Designing a minibinder for a bacterial DUF4019 protein

This site on a bacterial DUF4019 domain-containing protein poses a problem of mixed chemistry. Along its strands and loops, oily side chains sit beside polar and positively charged ones. Covering an oily group is generally favorable, but stripping water from a polar one costs energy unless it finds a new partner.

Target sequence: MKPVLLSLACFGLLNFLPAQAAAPDGVEKAKLAAQHWLALTDRQQYAQSWQQAAGFFKASIPQSTWVKALKTNRAPLGRLKSRQLKFSAFTKTLPKAPKGNYVLLHYRSVFERQANVTETVTTLLDKGGVWRVAGYSIQR

Starting binder, 63 residues: KIEMTLEKFWEIMKRIEDYMDRMEAKGHSFPSLGFEFDFDENRAYVVTEKQFLKLLKEVEESE

Structure prediction before any mutation:
């Protein structure tokens, strides 16, 4: 199984707890950003998923390369049937990425043509204090 | 901090996901669990040690 598209920024995972969330709203804002972004991929709006990603992500991979990767690896899975967030993780460090504020979101997803898919979304507190997607992987 | 290879880290996270799936099939709910980790190029470090170990023990007991 080939993972979709890990940008170099997306090797890692995870978070902290209840106390939690670095700021009370930070993790929740990251979850909302990931939900909105994933909806773009579910609607096959792959160019828009690149356009709305964090600056770090856009610097790591050209839009056309990204769109092609999702057409190859996400589109064949078919329509989303369910997606459940399993856990989230906060970290300030990711391998091969600048120090920052990251929330990793780990989903179990079922698609029309593939059950038991793991989607990992990495979000970053980007310029302007806005949480944006900085990485994405699919594993079956 | 608990330290492990990235390979071991991913293995443990997979086991946690499987545990959560089994418990959710029985009606248990896991809203997002909050952990904190640090990473370098080859290793993962668990910052939230007690929470992580407690969950891992639950996983092991369920297996």
């Amino acid at each position: 199984m080939k993972p979709v598209l890990l940008s170099l920024a997306c090797f890692g995972l995870l978070n902290f707890l209840p106390a939690q969330a670095a700021a009370p709203d930070g993790v929740e804002k990251a979850k909302l950003a990931a939900q909105h972004w994933l909806a773009l991929t579910d609607r096959q709006q792959y160019a828009q998923s690149w356009q709305q990603a964090a600056g770090f992500f856009k610097a790591s991979i050209p839009q056309s390369t990204w769109v092609k990767a999702l057409k190859t690896n996400r589109a064949p899975l078919g329509r989303l049937k369910s997606r459940q967030l399993k856990f989230s993780a906060f970290t300030k460090t990711l391998p091969k990425a600048p120090k920052g504020n990251y929330v990793l979101l780990h989903y179990r997803s079922v698609f029309e043509r593939q059950a038991n898919v793991t989607e990992t979304v990495t979000t970053l507190l980007d310029k302007g204090g806005v949480w944006r997607v900085a990485g994405y992987s699919i594993q079956r | 901090k608990i330290e492990m290879t990235l390979e071991k880290f991913w293995e443990i996270m997979k086991r946690i996901e499987d545990y959560m799936d089994r418990m959710e099939a029985k009606g248990h709910s896991f809203p997002s669990l909050g952990f904190e980790f640090d990473f370098d190029e080859n290793r993962a470090y668990v910052v939230t040690e007690k929470q992580f170990l407690k969950l891992l023990k639950e996983v092991e007991e369920s297996e």

All structures and changes in binding described here are computed predictions rather than measurements. Each candidate makes one change to the running best, which at first is the starting binder.

How would you describe the impact of E41G on binding?

Prediction: Negligible, most likely. The binder has no reliable placement on the target with either glutamate or glycine at this loop position, so there are no contacts to compare. E41 stays.

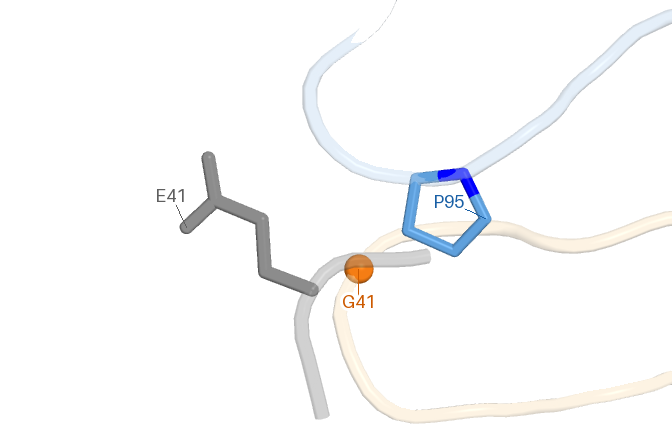
E41G is shown with target P95, with the old side chain gray, the new one orange and target residues blue. The close-ups each come from a single predicted structure, whose polar contacts are dashed; only those that persist from model to model count as bonds in the text.

Does the F37V candidate lose or gain affinity relative to the running best?

Prediction: It gains affinity. The binder now settles into a defined position, where V37, in its second strand, forms a backbone-to-backbone hydrogen bond with target F90 and a backbone hydrogen bond to T91. Valine branches close to the backbone and favors strands, which may help this segment pair with the target. F37V is carried forward.

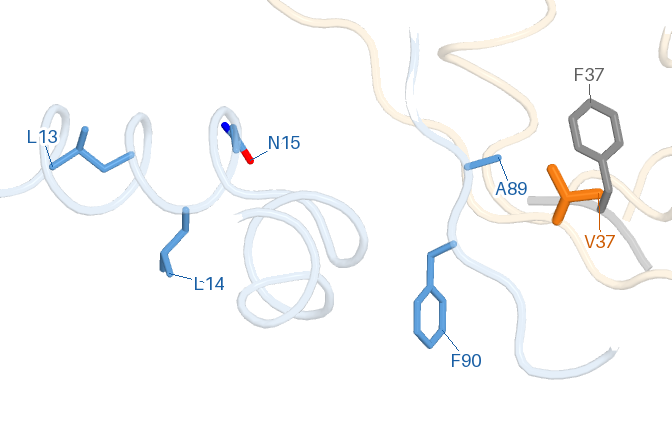
F37V is shown with target L13, L14, N15, A89 and F90.

F39A: good idea or bad idea for binding?

Prediction: Bad idea; modelled binding drops. In a binder loop, F39 rests against target T91, L94, P95 and L104 and makes a backbone hydrogen bond to T93. With alanine the binder has no dependable placement, suggesting that the ring anchors it on this largely nonpolar patch. F39 stays.

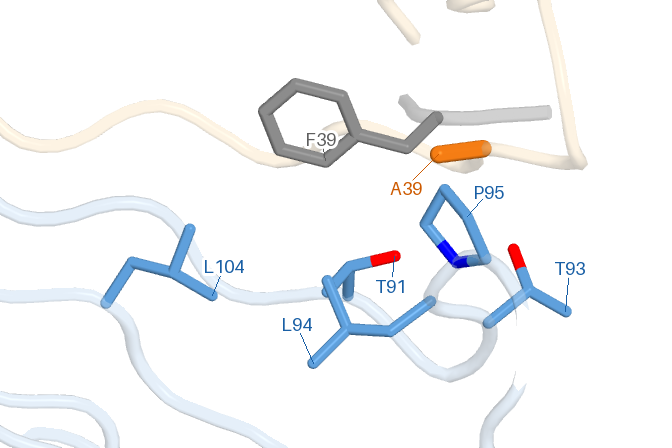
F39A is shown with target T91, T93, L94, P95 and L104.

Would Q51D be a step backward for this binder?

Prediction: No, more like standing still. The binder shifts on the target, but neither residue at this position in its second helix makes a lasting contact. Q51 stays.

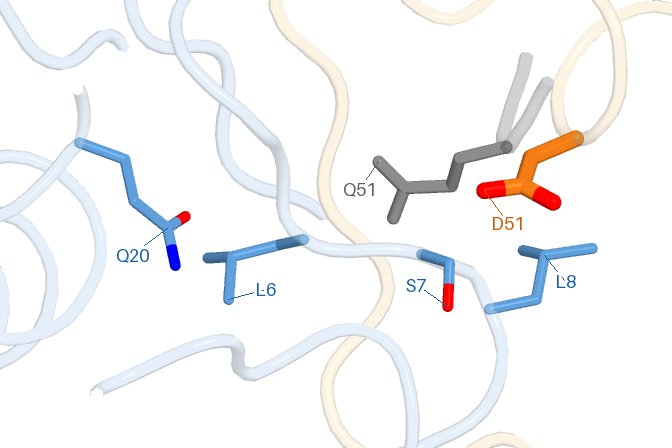
Q51D is shown with target L6, S7, L8 and Q20.

Does the M20Y candidate bind better or worse than the running best?

Prediction: Worse; computed binding drops. M20, in the binder's first helix, lies against target K86, and tyrosine leaves the binder's placement uncertain. A flexible, nonpolar methionine may fit along lysine's carbon chain better than a rigid ring can. M20 stays.

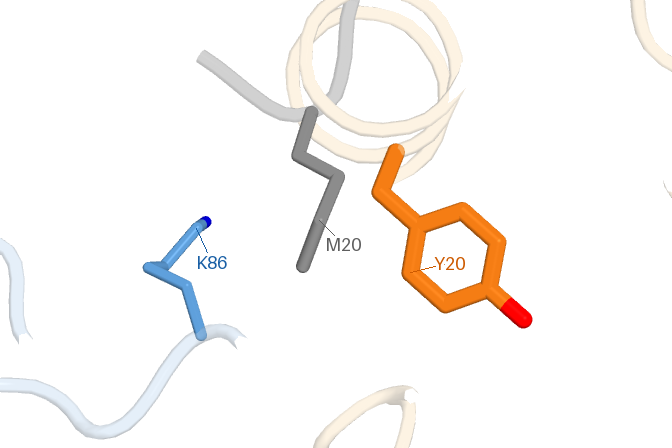
M20Y is shown with target K86.

If the E24L candidate were built, would it beat the running best?

Prediction: Probably not; it would fall short. E24, also in the first helix, hydrogen-bonds to target Q84 and forms a salt bridge with K86. Leucine's side chain can do neither, which may be why no convincing complex emerges. E24 stays.

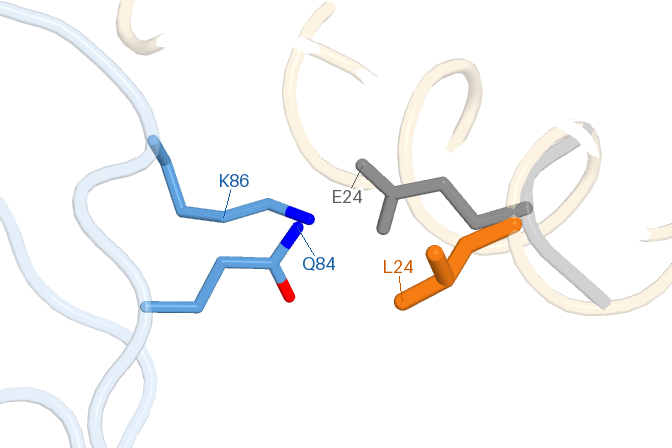
E24L is shown with target Q84 and K86.

What impact does D18W have on binding?

Prediction: Very little, most likely. D18, in the first helix, only grazes target R108 at this stage, and tryptophan finds no consistent partner, so its large surface appears to go unused. D18 stays.

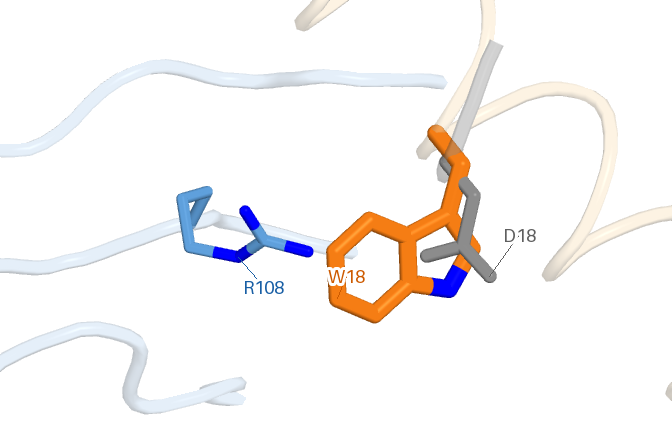
D18W is shown with target R108.

Is affinity lost or gained with F35L?

Prediction: Affinity is gained. Leucine preserves this strand position's backbone hydrogen bonds with target S88 and F90 and adds packing against A89. Nearby, binder L33 gains a backbone pairing with target K86 and contact with F87, while binder S32 trades a hydrogen bond to target K31 for contact with K86. The smaller side chain may let the strands pair over a longer stretch in this design. F35L is carried forward.

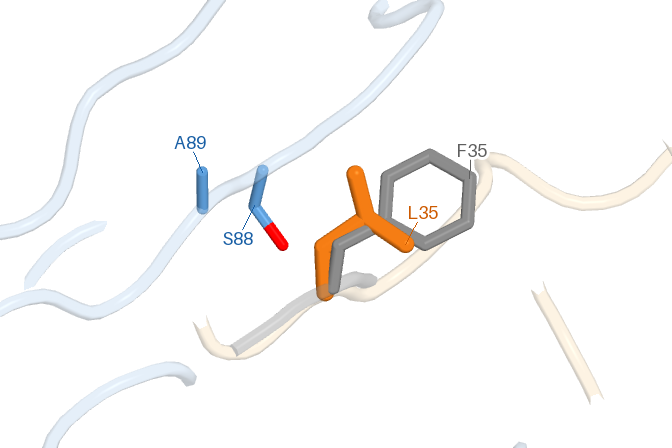
F35L is shown with target S88 and A89.

Is E17V a good idea or a bad idea for binding?

Prediction: Good idea; expected affinity rises. E17, in the first helix, touches target K86 and F87, hydrogen-bonds to H106 and forms a salt bridge with R108. Valine keeps only the K86 and F87 packing, and binder W10 loses contact with target H106. Burying a charge beside the F87 ring plausibly costs more than the polar bonds repay. E17V is carried forward.

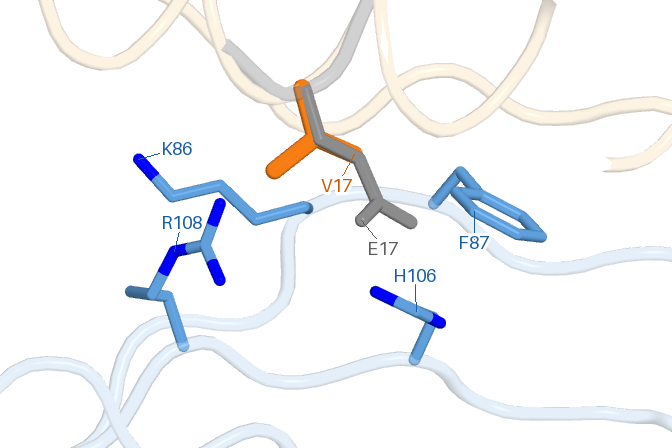
E17V is shown with target K86, F87, H106 and R108.

Would L35S be a step backward?

Prediction: Yes, modelled binding worsens sharply. L35 pairs with the backbone of target S88 and F90 and covers A89, whereas the serine candidate has no reliable placement. Serine has the same backbone groups, so the pairing seems to need a nonpolar side chain's support. L35 stays.

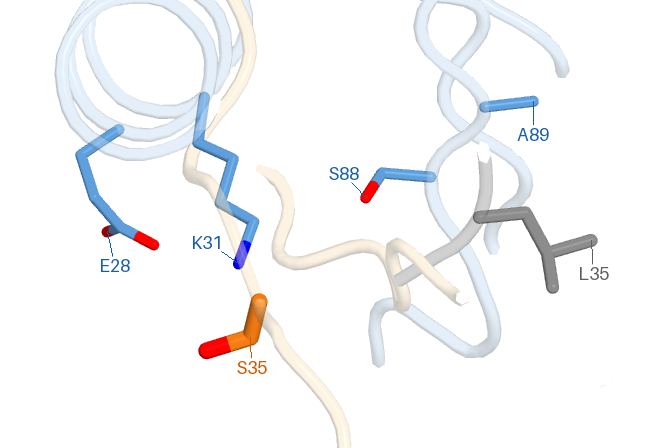
L35S is shown with target E28, K31, S88 and A89.

Would the F39N candidate bind better or worse than the running best?

Prediction: Far worse. Asparagine hydrogen-bonds to target T93 but gives up the ring's packing against T91 and P95. The binder shifts, and its S32 loses contact with target K86. As with alanine, the likely cause is the loss of a broad hydrophobic surface from this loop. F39 stays.

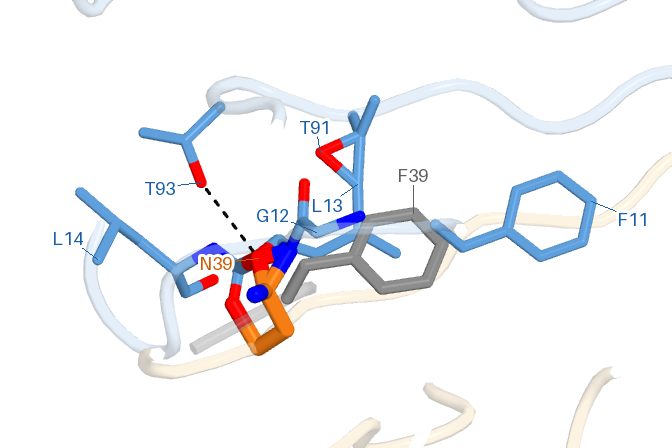
F39N is shown with target F11, G12, L13, L14, T91 and T93.

Assuming the M20Q candidate were built, would it beat the running best?

Prediction: Probably not; it would bind less well. Glutamine still reaches target K86 from the first helix and even adds a hydrogen bond to its backbone. The contacts alone do not explain the loss, though removing water from the amide may cost more than that bond returns. M20 stays.

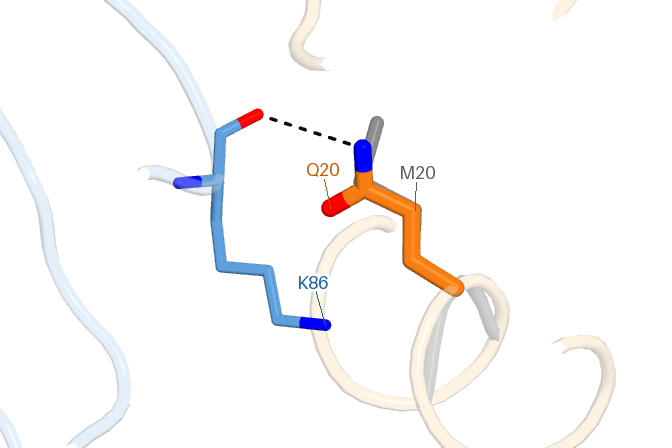
M20Q is shown with target K86.

How would you describe the impact of S32P?

Prediction: Positive, most likely. In the loop before the binder's second strand, serine touches target L85 and K86, while proline touches only L85. Added contact therefore does not explain the gain. Proline restricts the backbone and may hold the loop in a shape ready for binding. S32P is carried forward.

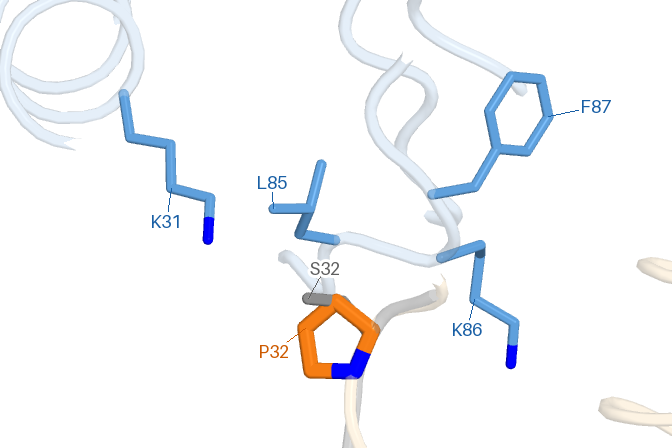
S32P is shown with target K31, L85, K86 and F87.

Does the L35F candidate lose or gain affinity relative to the running best?

Prediction: It gains affinity. Phenylalanine keeps the strand's backbone bonds with target S88 and F90 and its contact with A89, and now also reaches F87. Binder F9, V17 and D40 gain packing against target F87, R108 and T93, respectively. Binder W10 and L33 lose packing against target L104 and F87, and binder E24 loses its hydrogen bond to target Q84. This reverses an earlier favorable change, but V17 and P32 have arrived since, so the preferred side chain probably depends on its surroundings. L35F is carried forward.

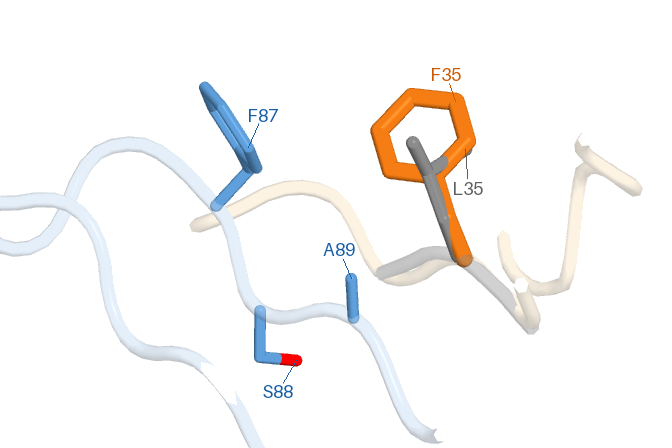
L35F is shown with target F87, S88 and A89.

V37A: good idea or bad idea?

Prediction: Bad idea; computed binding drops steeply. The strand's backbone bonds to target F90 and T91 survive, but binder F9 loses its packing against target F87, as do binder V17 and D21 against R108. New contacts from binder E24, L33 and D38 to target Q84, F87 and T93 apparently cannot compensate. With phenylalanine also less favorable here, valine's intermediate size and branching may position strand and helix together. V37 stays.

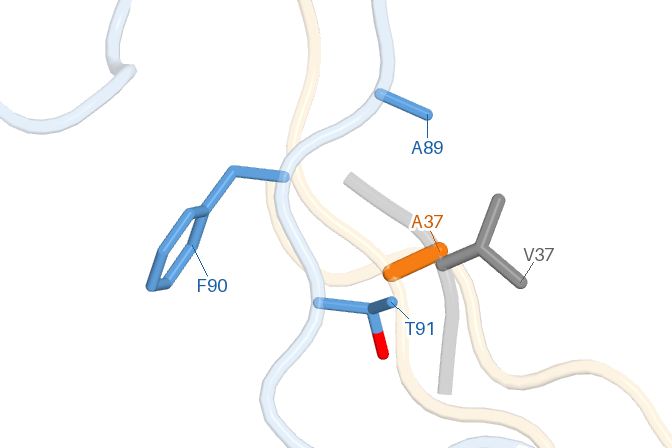
V37A is shown with target A89, F90 and T91.

Would E24R set this binder back?

Prediction: No, expected binding holds about steady. Arginine replaces this helix position's salt bridge to target K86 with a hydrogen bond and packing at Q84, and binder D40 loses its salt bridge with target K99. Taken with E24L, this suggests that having a polar partner matters more here than the sign of the charge. E24 stays.

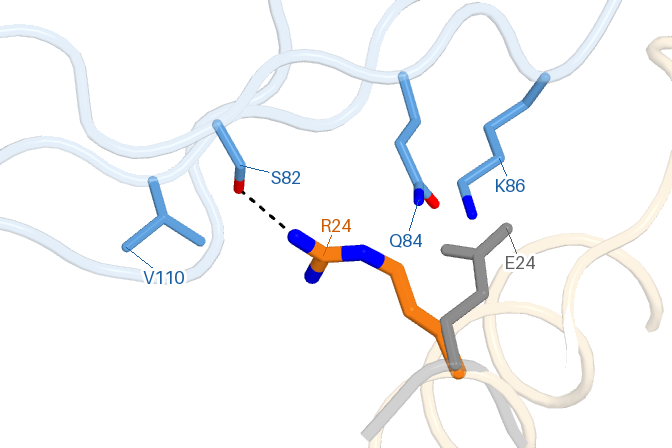
E24R is shown with target S82, Q84, K86 and V110.

Does the D38T candidate bind better or worse than the running best?

Prediction: Much worse. Both residues at this strand position only brush target T91 and T93, so direct contacts do not explain the result. The binder shifts, however: its F9 loses packing against target F87, and its V17 and D21 against R108, while its W10 and L33 gain contact with target L104 and F87. Aspartate may help maintain the binder's local shape. D38 stays.

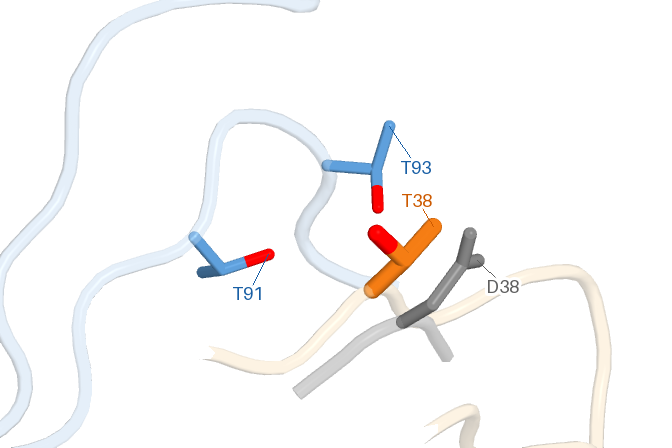
D38T is shown with target T91 and T93.

If built, would the L33F candidate beat the running best?

Prediction: Probably not; it would fall far short. This strand position keeps its backbone bonds with target K86 and S88, and the new ring reaches F87, but binder F9 loses its own contact with that residue. The two binder rings may be competing for the same space. L33 stays.

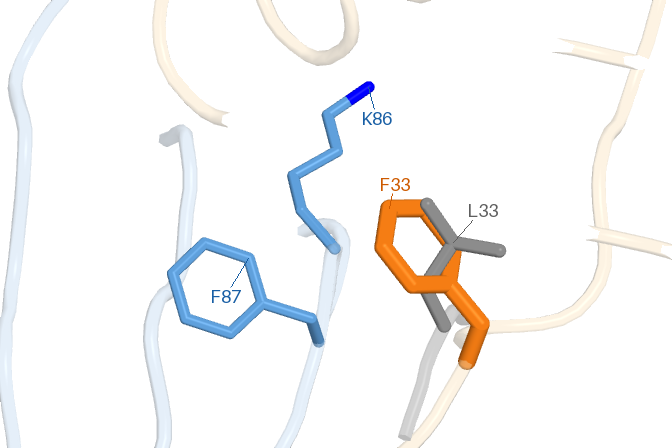
L33F is shown with target K86 and F87.

The overall best design is E17V+S32P+F37V, with position 35 back at its original phenylalanine. It has a confidently modelled interface and is predicted to bind far better than the start.

Final sequence: KIEMTLEKFWEIMKRIVDYMDRMEAKGHSFPPLGFEVDFDENRAYVVTEKQFLKLLKEVEESE

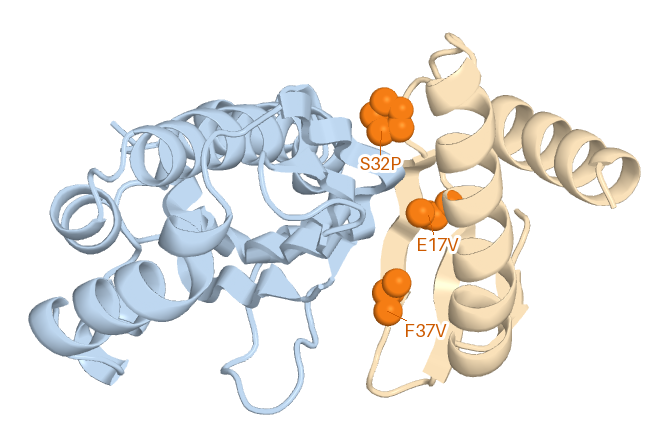
The whole final complex is shown with the target pale blue, the binder pale orange and the side chains that differ from the start as orange spheres.

The predictions favor a binder that pairs a strand with the target's backbone, using positions 33, 35 and 37 against target K86, S88 and F90. They prefer leucine to phenylalanine at 33, a sizable nonpolar residue at 35 (phenylalanine in the final setting) and valine at 37. At either end, they favor proline at 32 against target L85, and aspartate at 38 followed by phenylalanine at 39, whose ring lies on the target loop from T91 to P95.

The binder's first helix supplies most of the remaining interface. Its F9, W10, M13 and V17 gather around target F87, with valine preferred to glutamate at 17. Methionine at 20 lies along target K86, while binder D18, D21 and E24 meet the charges of target K86 and R108, although arginine serves about as well at 24.

The predictions argue against small or polar replacements at binder positions 35 and 39, alanine at 37, threonine at 38, tyrosine or glutamine at 20, and leucine at 24. They also disfavor adding a ring near target F87 at the expense of packing already in place.